Side-chain swaps in a minibinder against a response regulator

The target is a two-component system response regulator from Pseudomonadota, or possibly one domain of it.

Target sequence: MPQIPLIAIVDDDGAVRTSTANLMRSAGYEAISFASGEELLDSARLNQVNCVITDVQMPGMSGLKLQDALLARRYTRPIIFITAYPEERDRCQAFAAGALAFFSKPFDGTEMLECVSKAVNAQSESRPNETRHP

Starting binder: MTEAQKIVQAQIEKYKALAEEYKGKYEEAKANGESRAVQKAHYSNHYEYQGRYLLALLIRRALE

In silico complex, binder last:
């Protein structure tokens, strides 16, 4: 029974949310989207989310603040950032806090899907019976 | 090919072309140093049509 990975998308731009969700679905993932970091943090499904894709610059809670809030709640699944305004300071802060990747918008869909695949496979790297027996 | 499949294929071609057009407009606006508001309008339009394109691809797969 294959489990379908759940990808959360957080972006205040509805077009970005819809396009990114459709990209995830095109690869066979389930996608849920949120207009703000607060909506994700308040979601009953947060603990089911295998990977978060979040904008950096959002009204209210930034993606970097969302990352801090997720870590404070012991959310340890991978976080991928997207931004129209890449700044080295933001990139360094994201990776220092454990971000998996940092993309500029518009991002390449193939590269994003490869990154998401790494994110969901990393969660299963402790499955020793596939290629390595326990 | 059904009429629905022909309509969806035409949508794929249309929305792919529009998504590329707005990506180009975004790149030009960025290179020309236009305001963040103008740049955002273009990449938001790119994502609007990219989303429609990706949805049309999903629909085409479901019709096959």
């Amino acid at each position: 029974m294959p489990q379908i990975p759940l990808i959360a998308i957080v972006d205040d731009d509805g077009a970005v949310r819809t396009s990114t969700a459709n990209l995830m679905r095109s690869a066979g993932y389930e996608a849920i989207s949120f207009a703000s970091g607060e909506e994700l943090l308040d979601s009953a499904r947060l603990n089911q989310v295998n990977c978060v894709i979040t904008d950096v610059q959002m009204p209210g809670m930034s993606g970097l603040k969302l990352q801090d809030a997720l870590l404070a709640r012991r959310y340890t699944r991978p976080i991928i950032f997207i931004t129209a305004y890449p700044e080295e300071r933001d990139r360094c802060q994201a990776f220092a806090a454990g971000a998996l990747a940092f993309f500029s918008k518009p991002f390449d869909g193939t590269e994003m899907l490869e990154c998401v695949s790494k994110a969901v496979n990393a969660q299963s790297e402790s499955r020793p019976n596939e290629t390595r027996h326990p | 090919m059904t009429e629905a499949q022909k309509i969806v294929q035409a949508q794929i071609e249309k929305y792919k072309a529009l998504a590329e057009e707005y990506k180009g407009k975004y790149e030009e606006a960025k290179a020309n140093g236009e305001s963040r508001a103008v740049q955002k309008a273009h990449y938001s339009n790119h994502y609007e049509y990219q989303g429609r394109y990706l949805l049309a691809l999903l629909i085409r797969r479901a019709l096959e």

All structures and binding outcomes here are computed predictions, with no experiment behind them.

The binder's Leu54 rests against target Asn22 and Leu23, and its Leu58 against target Arg25 and Ser26. Does swapping leucine 54 to serine and leucine 58 to glutamine leave binding intact?

Prediction: No, modelled binding is severely impaired, and the starting design stays. The mutant cannot be placed reliably on the target. Both swaps replace nonpolar surface with polar groups, which probably undoes the packing against this target helix.

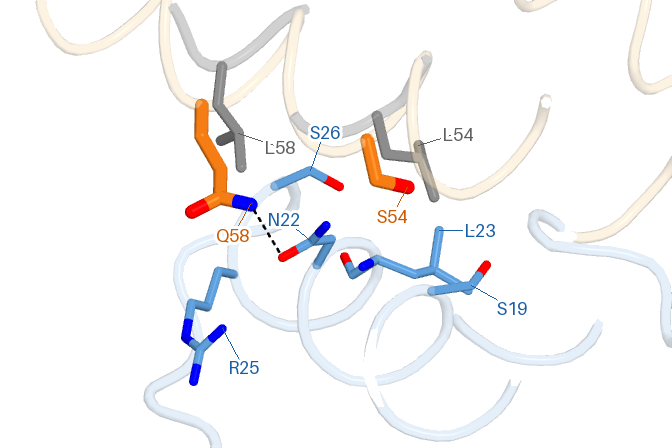
Leucine 54 to serine and leucine 58 to glutamine, with old side chains gray, new ones orange, and target residues including Asn22, Leu23, Arg25 and Ser26 blue. In every panel, a dashed line is a polar contact in that particular model; some don't hold up in repeat predictions, and the text doesn't count them.

Binder Tyr43 lies against target Ala84 and Lys105, while binder Gln50 grazes target Ser19. How does binding shift, if at all, with tyrosine 43 to arginine and glutamine 50 to leucine?

Prediction: Computed binding shifts upward, and this becomes the best design so far. Leu50 settles against target Ser19, and Arg43 still meets target Ala84. However, the arginine puts positive charge near target Lys105, and binder Lys40 loses its salt bridge to target Asp13, so the contacts do not fully explain the gain.

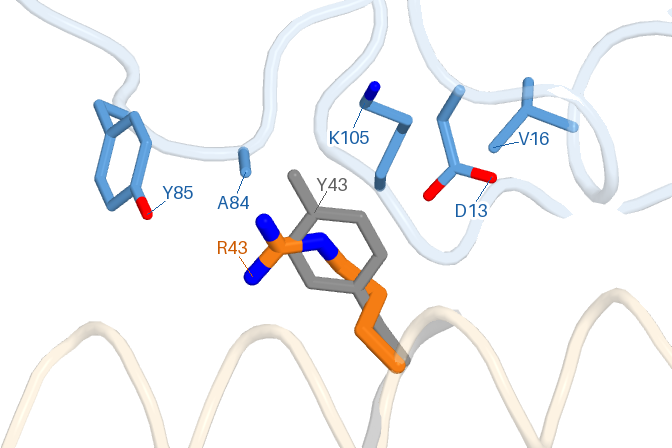
Tyrosine 43 to arginine, near target Ala84, Tyr85 and Lys105.

Binder Arg43 touches target Ala84. Binder Tyr47 nestles among target Ala15, Val16, Lys105, Pro106 and Phe107, hydrogen bonding to the Phe107 backbone. Is binding gained or reduced with arginine 43 to lysine and tyrosine 47 to arginine?

Prediction: Expected binding is greatly reduced, and no dependable pose emerges. Lysine preserves the charge at 43, so the likelier cause is trading a well-enclosed aromatic ring for a charged group.

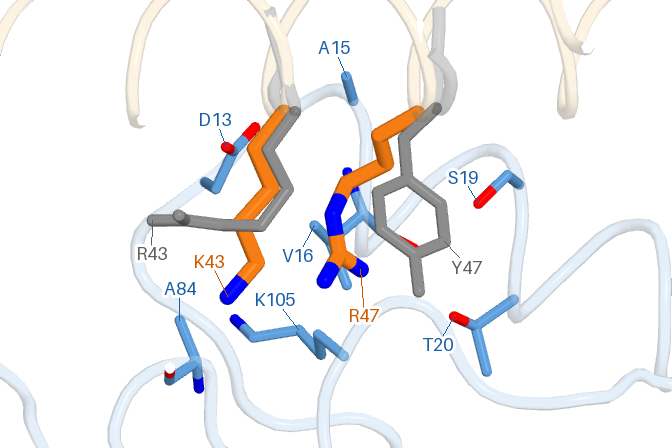
Arginine 43 to lysine and tyrosine 47 to arginine, overlaid on the earlier pose near target Val16, Ala84 and Lys105.

Binder Glu27 has no steady partner on the target, and binder Lys40 only brushes target Asp12. Do glutamate 27 to leucine and lysine 40 to arginine make the association less stable?

Prediction: No, modelled stability is about the same, and neither swap is kept. Leu27 reaches target Pro106, Arg40 forms a salt bridge with target Asp12, and binder Arg43 meets target Lys105. Binder His46 loses target Pro106, perhaps offsetting these additions.

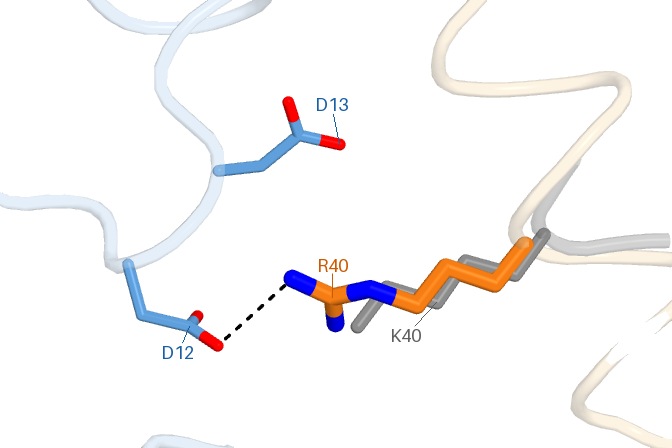
Lysine 40 to arginine, beside target Asp12 and Asp13.

Binder Arg43 sits on target Ala84, and binder Leu54 on target Asn22 and Leu23. What is the expected effect of arginine 43 to valine with leucine 54 to serine?

Prediction: They are expected to diminish binding sharply, leaving no trustworthy placement. Both side chains become shorter, which may remove support from separate parts of the binder's second helix.

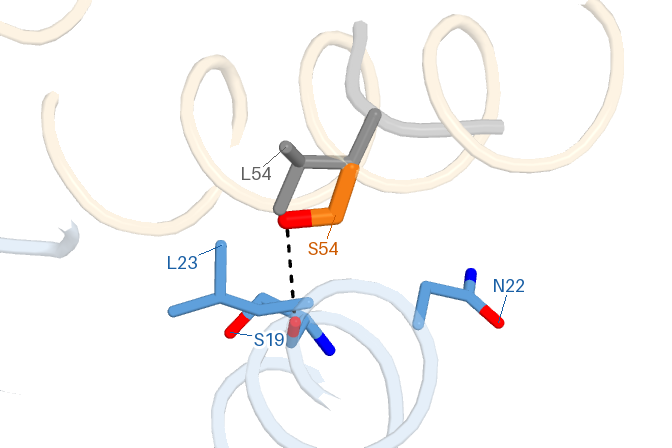
Leucine 54 to serine, facing target Ser19, Asn22 and Leu23.

Binder Lys14 makes no lasting target contact, while binder His46 leans on target Pro106. Is it true, as a colleague thinks, that the mutant with lysine 14 to glutamate and histidine 46 to tyrosine binds more poorly than the best design so far?

Prediction: No, it is predicted to bind more strongly, and both swaps are carried forward. Tyr46 keeps target Pro106, and binder Arg43 now lies against target Lys105. A larger aromatic face may suit the proline ring, although the charge reversal at 14 could also contribute.

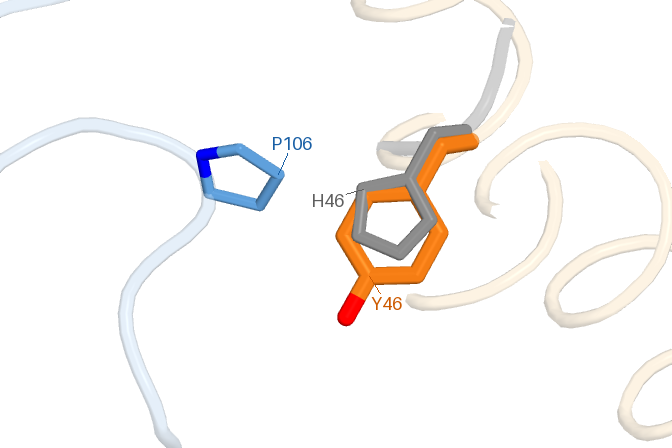
Histidine 46 to tyrosine, next to target Pro106.

Binder Arg36 lies against target Tyr85, and binder Leu54 against target Asn22 and Leu23. Do arginine 36 to leucine and leucine 54 to serine leave binding intact?

Prediction: No, computed binding is badly impaired, with no reliable pose. Every mutant carrying Ser54 behaves this way, which implicates the missing leucine, though that swap is never made alone.

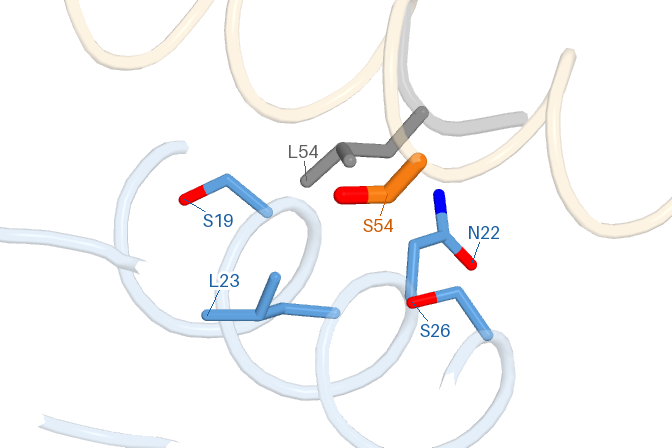
Leucine 54 to serine, with target Ser19, Asn22, Leu23 and Ser26.

Binder Tyr47 fits between target Ala15, Val16 and Ser19 and the target loop from Lys105 to Phe107. The backbone of binder Gly51 hydrogen bonds to target Asn22. How does binding shift with tyrosine 47 to arginine and glycine 51 to threonine?

Prediction: Modelled binding shifts far downward. The binder sits differently, with Arg47 forming a salt bridge to target Asp13 and Thr51 touching target Ala15. Losing the ring and adding bulk where glycine allows close approach probably disrupt the original fit.

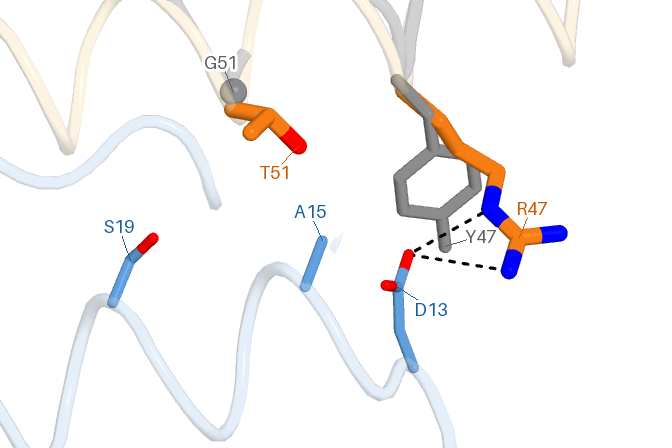
Tyrosine 47 to arginine and glycine 51 to threonine near target Asp13, Ala15 and Ser19, with the old binder overlaid on the mutant's pose.

Binder Leu55 skims target Asn22, and binder Arg61 hydrogen bonds to the backbone of target Ser26. Is binding gained or reduced with leucine 55 to histidine and arginine 61 to lysine?

Prediction: Expected binding is much reduced. His55 still skims target Asn22, but Lys61 finds no steady partner. Lysine may lack the reach and bonding geometry of arginine, though the histidine could share the blame.

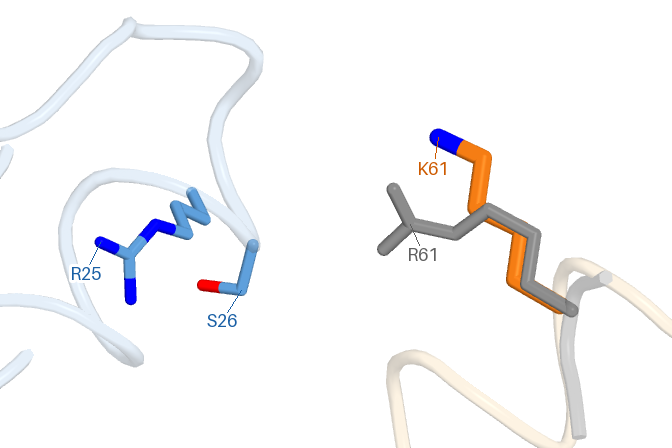
Arginine 61 to lysine, near target Arg25 and Ser26.

Neither Lys30 nor His42 of the binder touches the target consistently. Do lysine 30 to valine and histidine 42 to asparagine make the association less stable?

Prediction: No, computed stability is about the same, and the swaps are not kept. The new residues also lack steady contacts, which plausibly explains the tolerance.

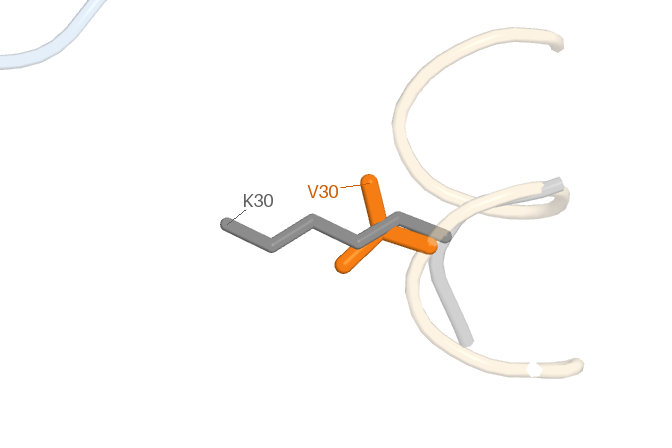
Lysine 30 to valine, with no target residue near enough to draw.

Binder Arg36 contacts target Tyr85, and binder Arg43 spans target Ala84 and Lys105. What is the expected effect of arginine 36 to tryptophan with arginine 43 to valine?

Prediction: They are expected to diminish binding greatly. Trp36 retains target Tyr85, but Val43 loses target Ala84 and only grazes Lys105 and Pro106. Valine is short and poorly suited to helices, making it the likelier cause.

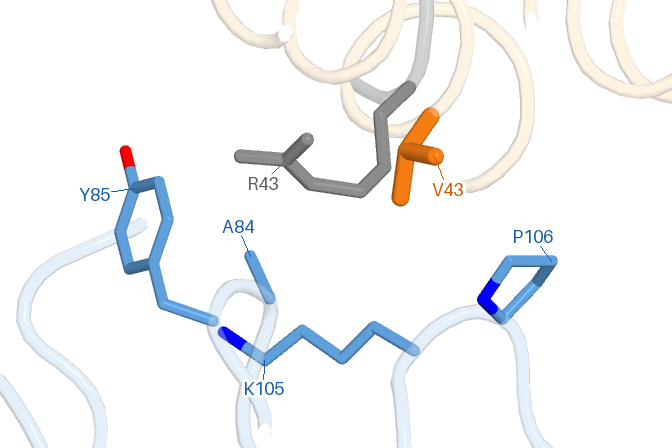
Arginine 43 to valine, with target Ala84, Tyr85, Lys105 and Pro106.

Binder Arg36 meets target Tyr85, and binder Leu54 covers target Asn22 and Leu23. Is it true that arginine 36 to tyrosine with leucine 54 to glutamate gives poorer binding than the best design so far?

Prediction: Yes, predicted binding is far poorer, and no convincing pose is found. Burying a carboxylate against target Leu23 would probably be costly, consistent with position 54 needing a nonpolar side chain.

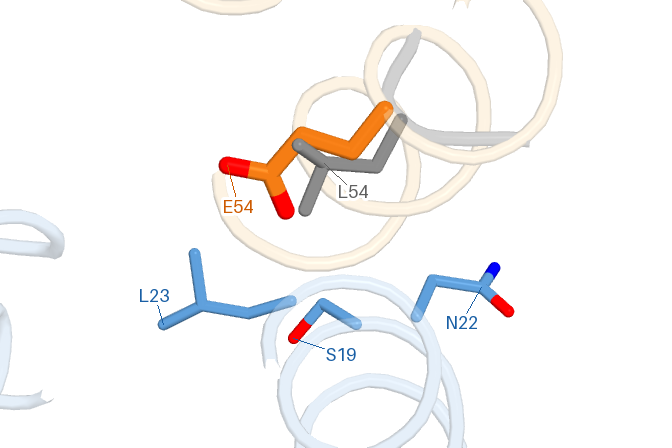
Leucine 54 to glutamate, overlaid on the earlier pose beside target Ser19, Asn22 and Leu23.

Binder Tyr46 rests on target Pro106, and binder Leu50 on target Ser19. Do tyrosine 46 to phenylalanine and leucine 50 to lysine leave binding intact?

Prediction: No, modelled binding is impaired. Phe46 keeps the proline contact, but Lys50 hardly reaches target Ser19, and binder Leu58 loses target Ser26. Looser packing along the target helix may be responsible, though the missing hydroxyl at 46 could matter too.

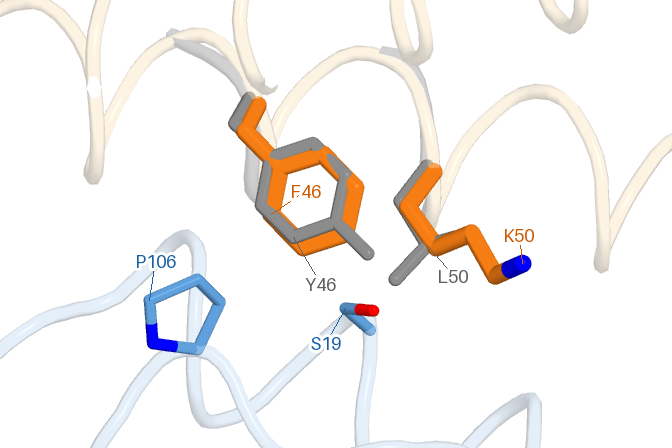
Tyrosine 46 to phenylalanine and leucine 50 to lysine, with target Ser19 and Pro106.

Binder Tyr26, on the first helix, presses against target Pro106, while binder Glu48 brushes target Ala15. How does binding shift with tyrosine 26 to phenylalanine and glutamate 48 to tyrosine?

Prediction: Computed binding shifts downward. Both new residues touch the target as the old ones do, so the contacts do not explain the decline.

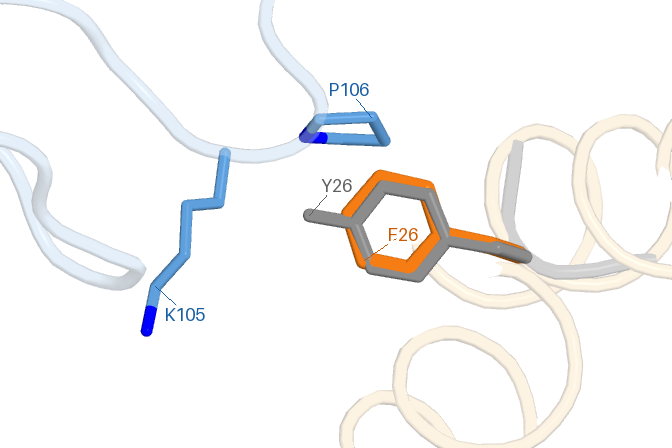
Tyrosine 26 to phenylalanine, beside target Lys105 and Pro106.

Binder Arg43 lies across target Ala84 and Lys105, and binder Glu48 just reaches target Ala15. Is binding gained or reduced with arginine 43 to alanine and glutamate 48 to aspartate?

Prediction: Expected binding is sharply reduced, and the placement is uncertain. Alanine, like valine, is probably too short for position 43, and aspartate may also weaken the helix.

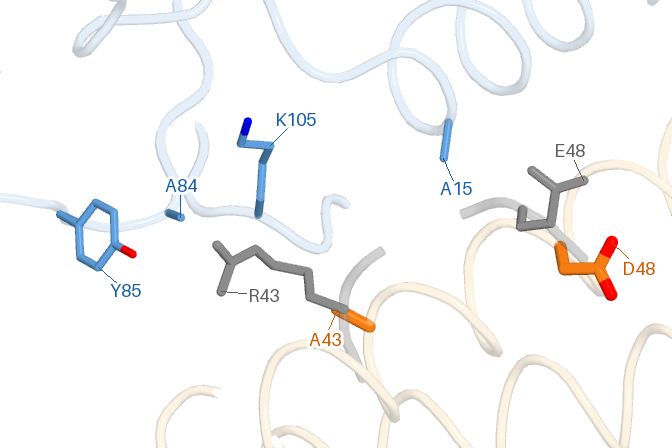
Arginine 43 to alanine and glutamate 48 to aspartate, near target Ala15, Ala84 and Lys105.

Binder Leu50 contacts target Ser19, and binder Leu54 contacts target Asn22 and Leu23. Do leucine 50 to tyrosine and leucine 54 to methionine make the association less stable?

Prediction: Yes, the modelled association is far less stable. Tyr50 only skims target Ser19, Leu23 and Gly109, while Met54 keeps the leucine's partners and binder Lys23 gains target Pro106. The contacts hardly account for so large a drop, but side-chain shape may matter here as well as hydrophobicity.

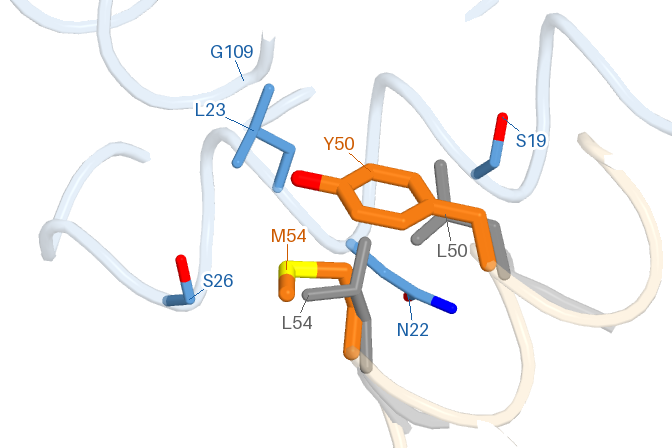
Leucine 50 to tyrosine and leucine 54 to methionine, with target Ser19, Asn22, Leu23 and Gly109.

Binder Tyr47 hydrogen bonds to the backbone of target Phe107 from within its pocket, and binder Leu58 covers target Asn22, Arg25 and Ser26. What is the expected effect of tyrosine 47 to phenylalanine with leucine 58 to histidine?

Prediction: They are expected to diminish binding severely. Phe47 preserves the packing but has no hydroxyl for the hydrogen bond. His58 makes no steady contact, and binder Arg61 loses its bond to target Ser26. Either swap could account for the drop.

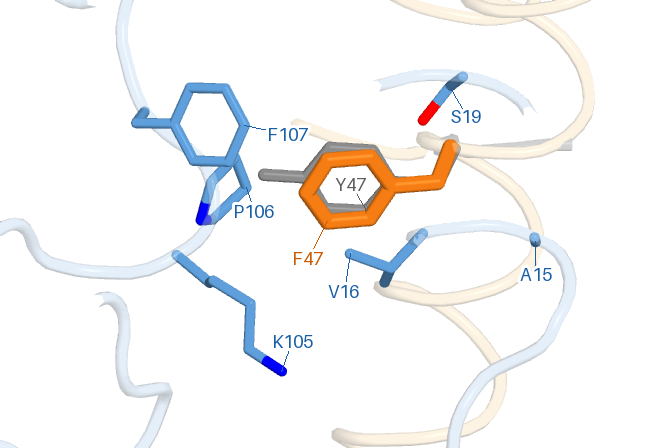
Tyrosine 47 to phenylalanine, among target Ala15, Val16, Ser19, Lys105, Pro106 and Phe107.

Binder Leu50 sits on target Ser19, and binder Leu58 on target Asn22, Arg25 and Ser26. Is it true that leucine 50 to tyrosine with leucine 58 to aspartate gives poorer binding than the best design so far?

Prediction: Yes, predicted binding is poorer. Tyr50 again makes only glancing contacts. Asp58 retains just target Ser26, forming no salt bridge with Arg25, and binder Arg61 loses its hydrogen bond. Nonpolar bulk seems more useful at 58 than a complementary charge.

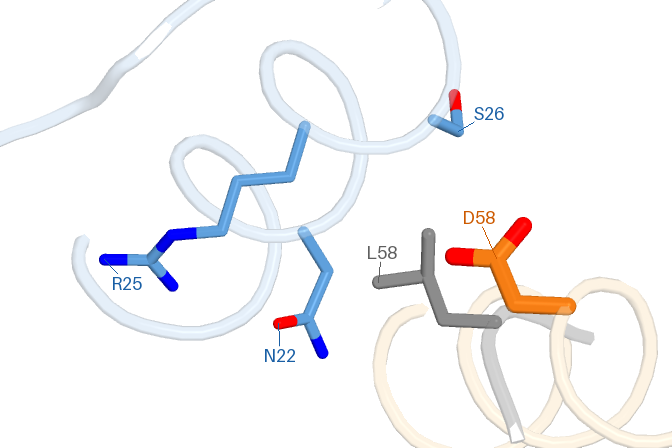
Leucine 58 to aspartate, facing target Asn22, Arg25 and Ser26.

Binder Leu50 still meets target Ser19, and binder Leu58 target Asn22, Arg25 and Ser26. Do leucine 50 to glutamine and leucine 58 to isoleucine leave binding intact?

Prediction: Yes, and computed binding improves, so both swaps are kept. Gln50, the starting residue, only brushes target Ser19, Ile58 rests on target Arg25 and Ser26, and binder Lys40 regains its salt bridge with target Asp13. The helix may seat better, but neither swap can be credited alone.

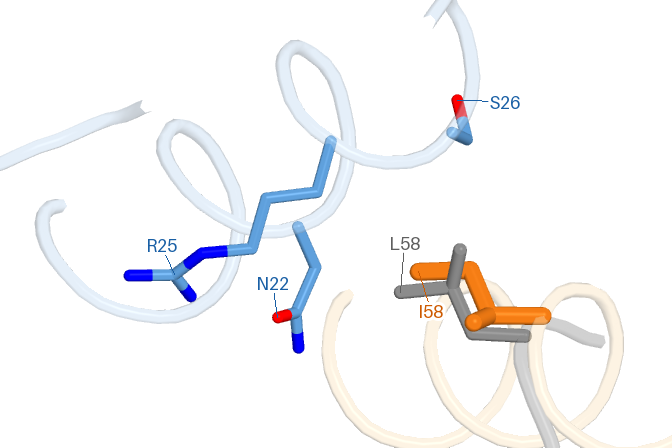
Leucine 58 to isoleucine, facing target Asn22, Arg25 and Ser26.

This last mutant is the best design overall, with a confidently modelled interface and far better predicted binding than the start. Its net swaps are lysine 14 to glutamate, tyrosine 43 to arginine, histidine 46 to tyrosine and leucine 58 to isoleucine.

Final binder: MTEAQKIVQAQIEEYKALAEEYKGKYEEAKANGESRAVQKAHRSNYYEYQGRYLLALIIRRALE

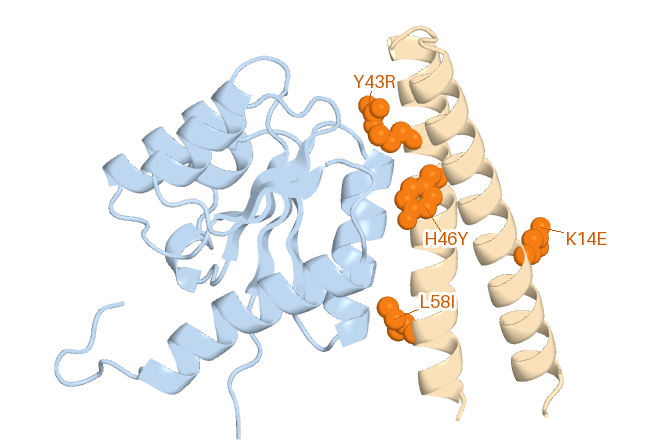
The final complex, with the target pale blue, the binder pale orange and side chains that differ from the start as orange spheres.

The predictions favor a binder helix lying along the target helix from Ala15 to Ser26 and against the neighboring loops, although paired swaps make each position's preference an inference. At the center they favor tyrosine at binder position 47, whose ring fills the gap between helix and loop and whose hydroxyl bonds to the backbone of target Phe107. Farther along, they favor glycine at 51 close to target Asn22, leucine at 54 against target Asn22 and Leu23, and a branched nonpolar residue at 58 over target Arg25 and Ser26.

Toward the loops, the favored binder has a long arginine at 43 across target Ala84 and Lys105, tyrosines at 26 and 46 on target Pro106, Arg36 on target Tyr85, and Lys40 and Ser44 as polar partners for target Asp13. Position 50 accepts leucine or glutamine, whereas mutants with lysine or tyrosine there fare worse. The predictions argue against short side chains at 43, replacing Tyr47 or Leu54 even conservatively, polar or charged residues at 58, and pairing histidine at 55 with lysine at 61.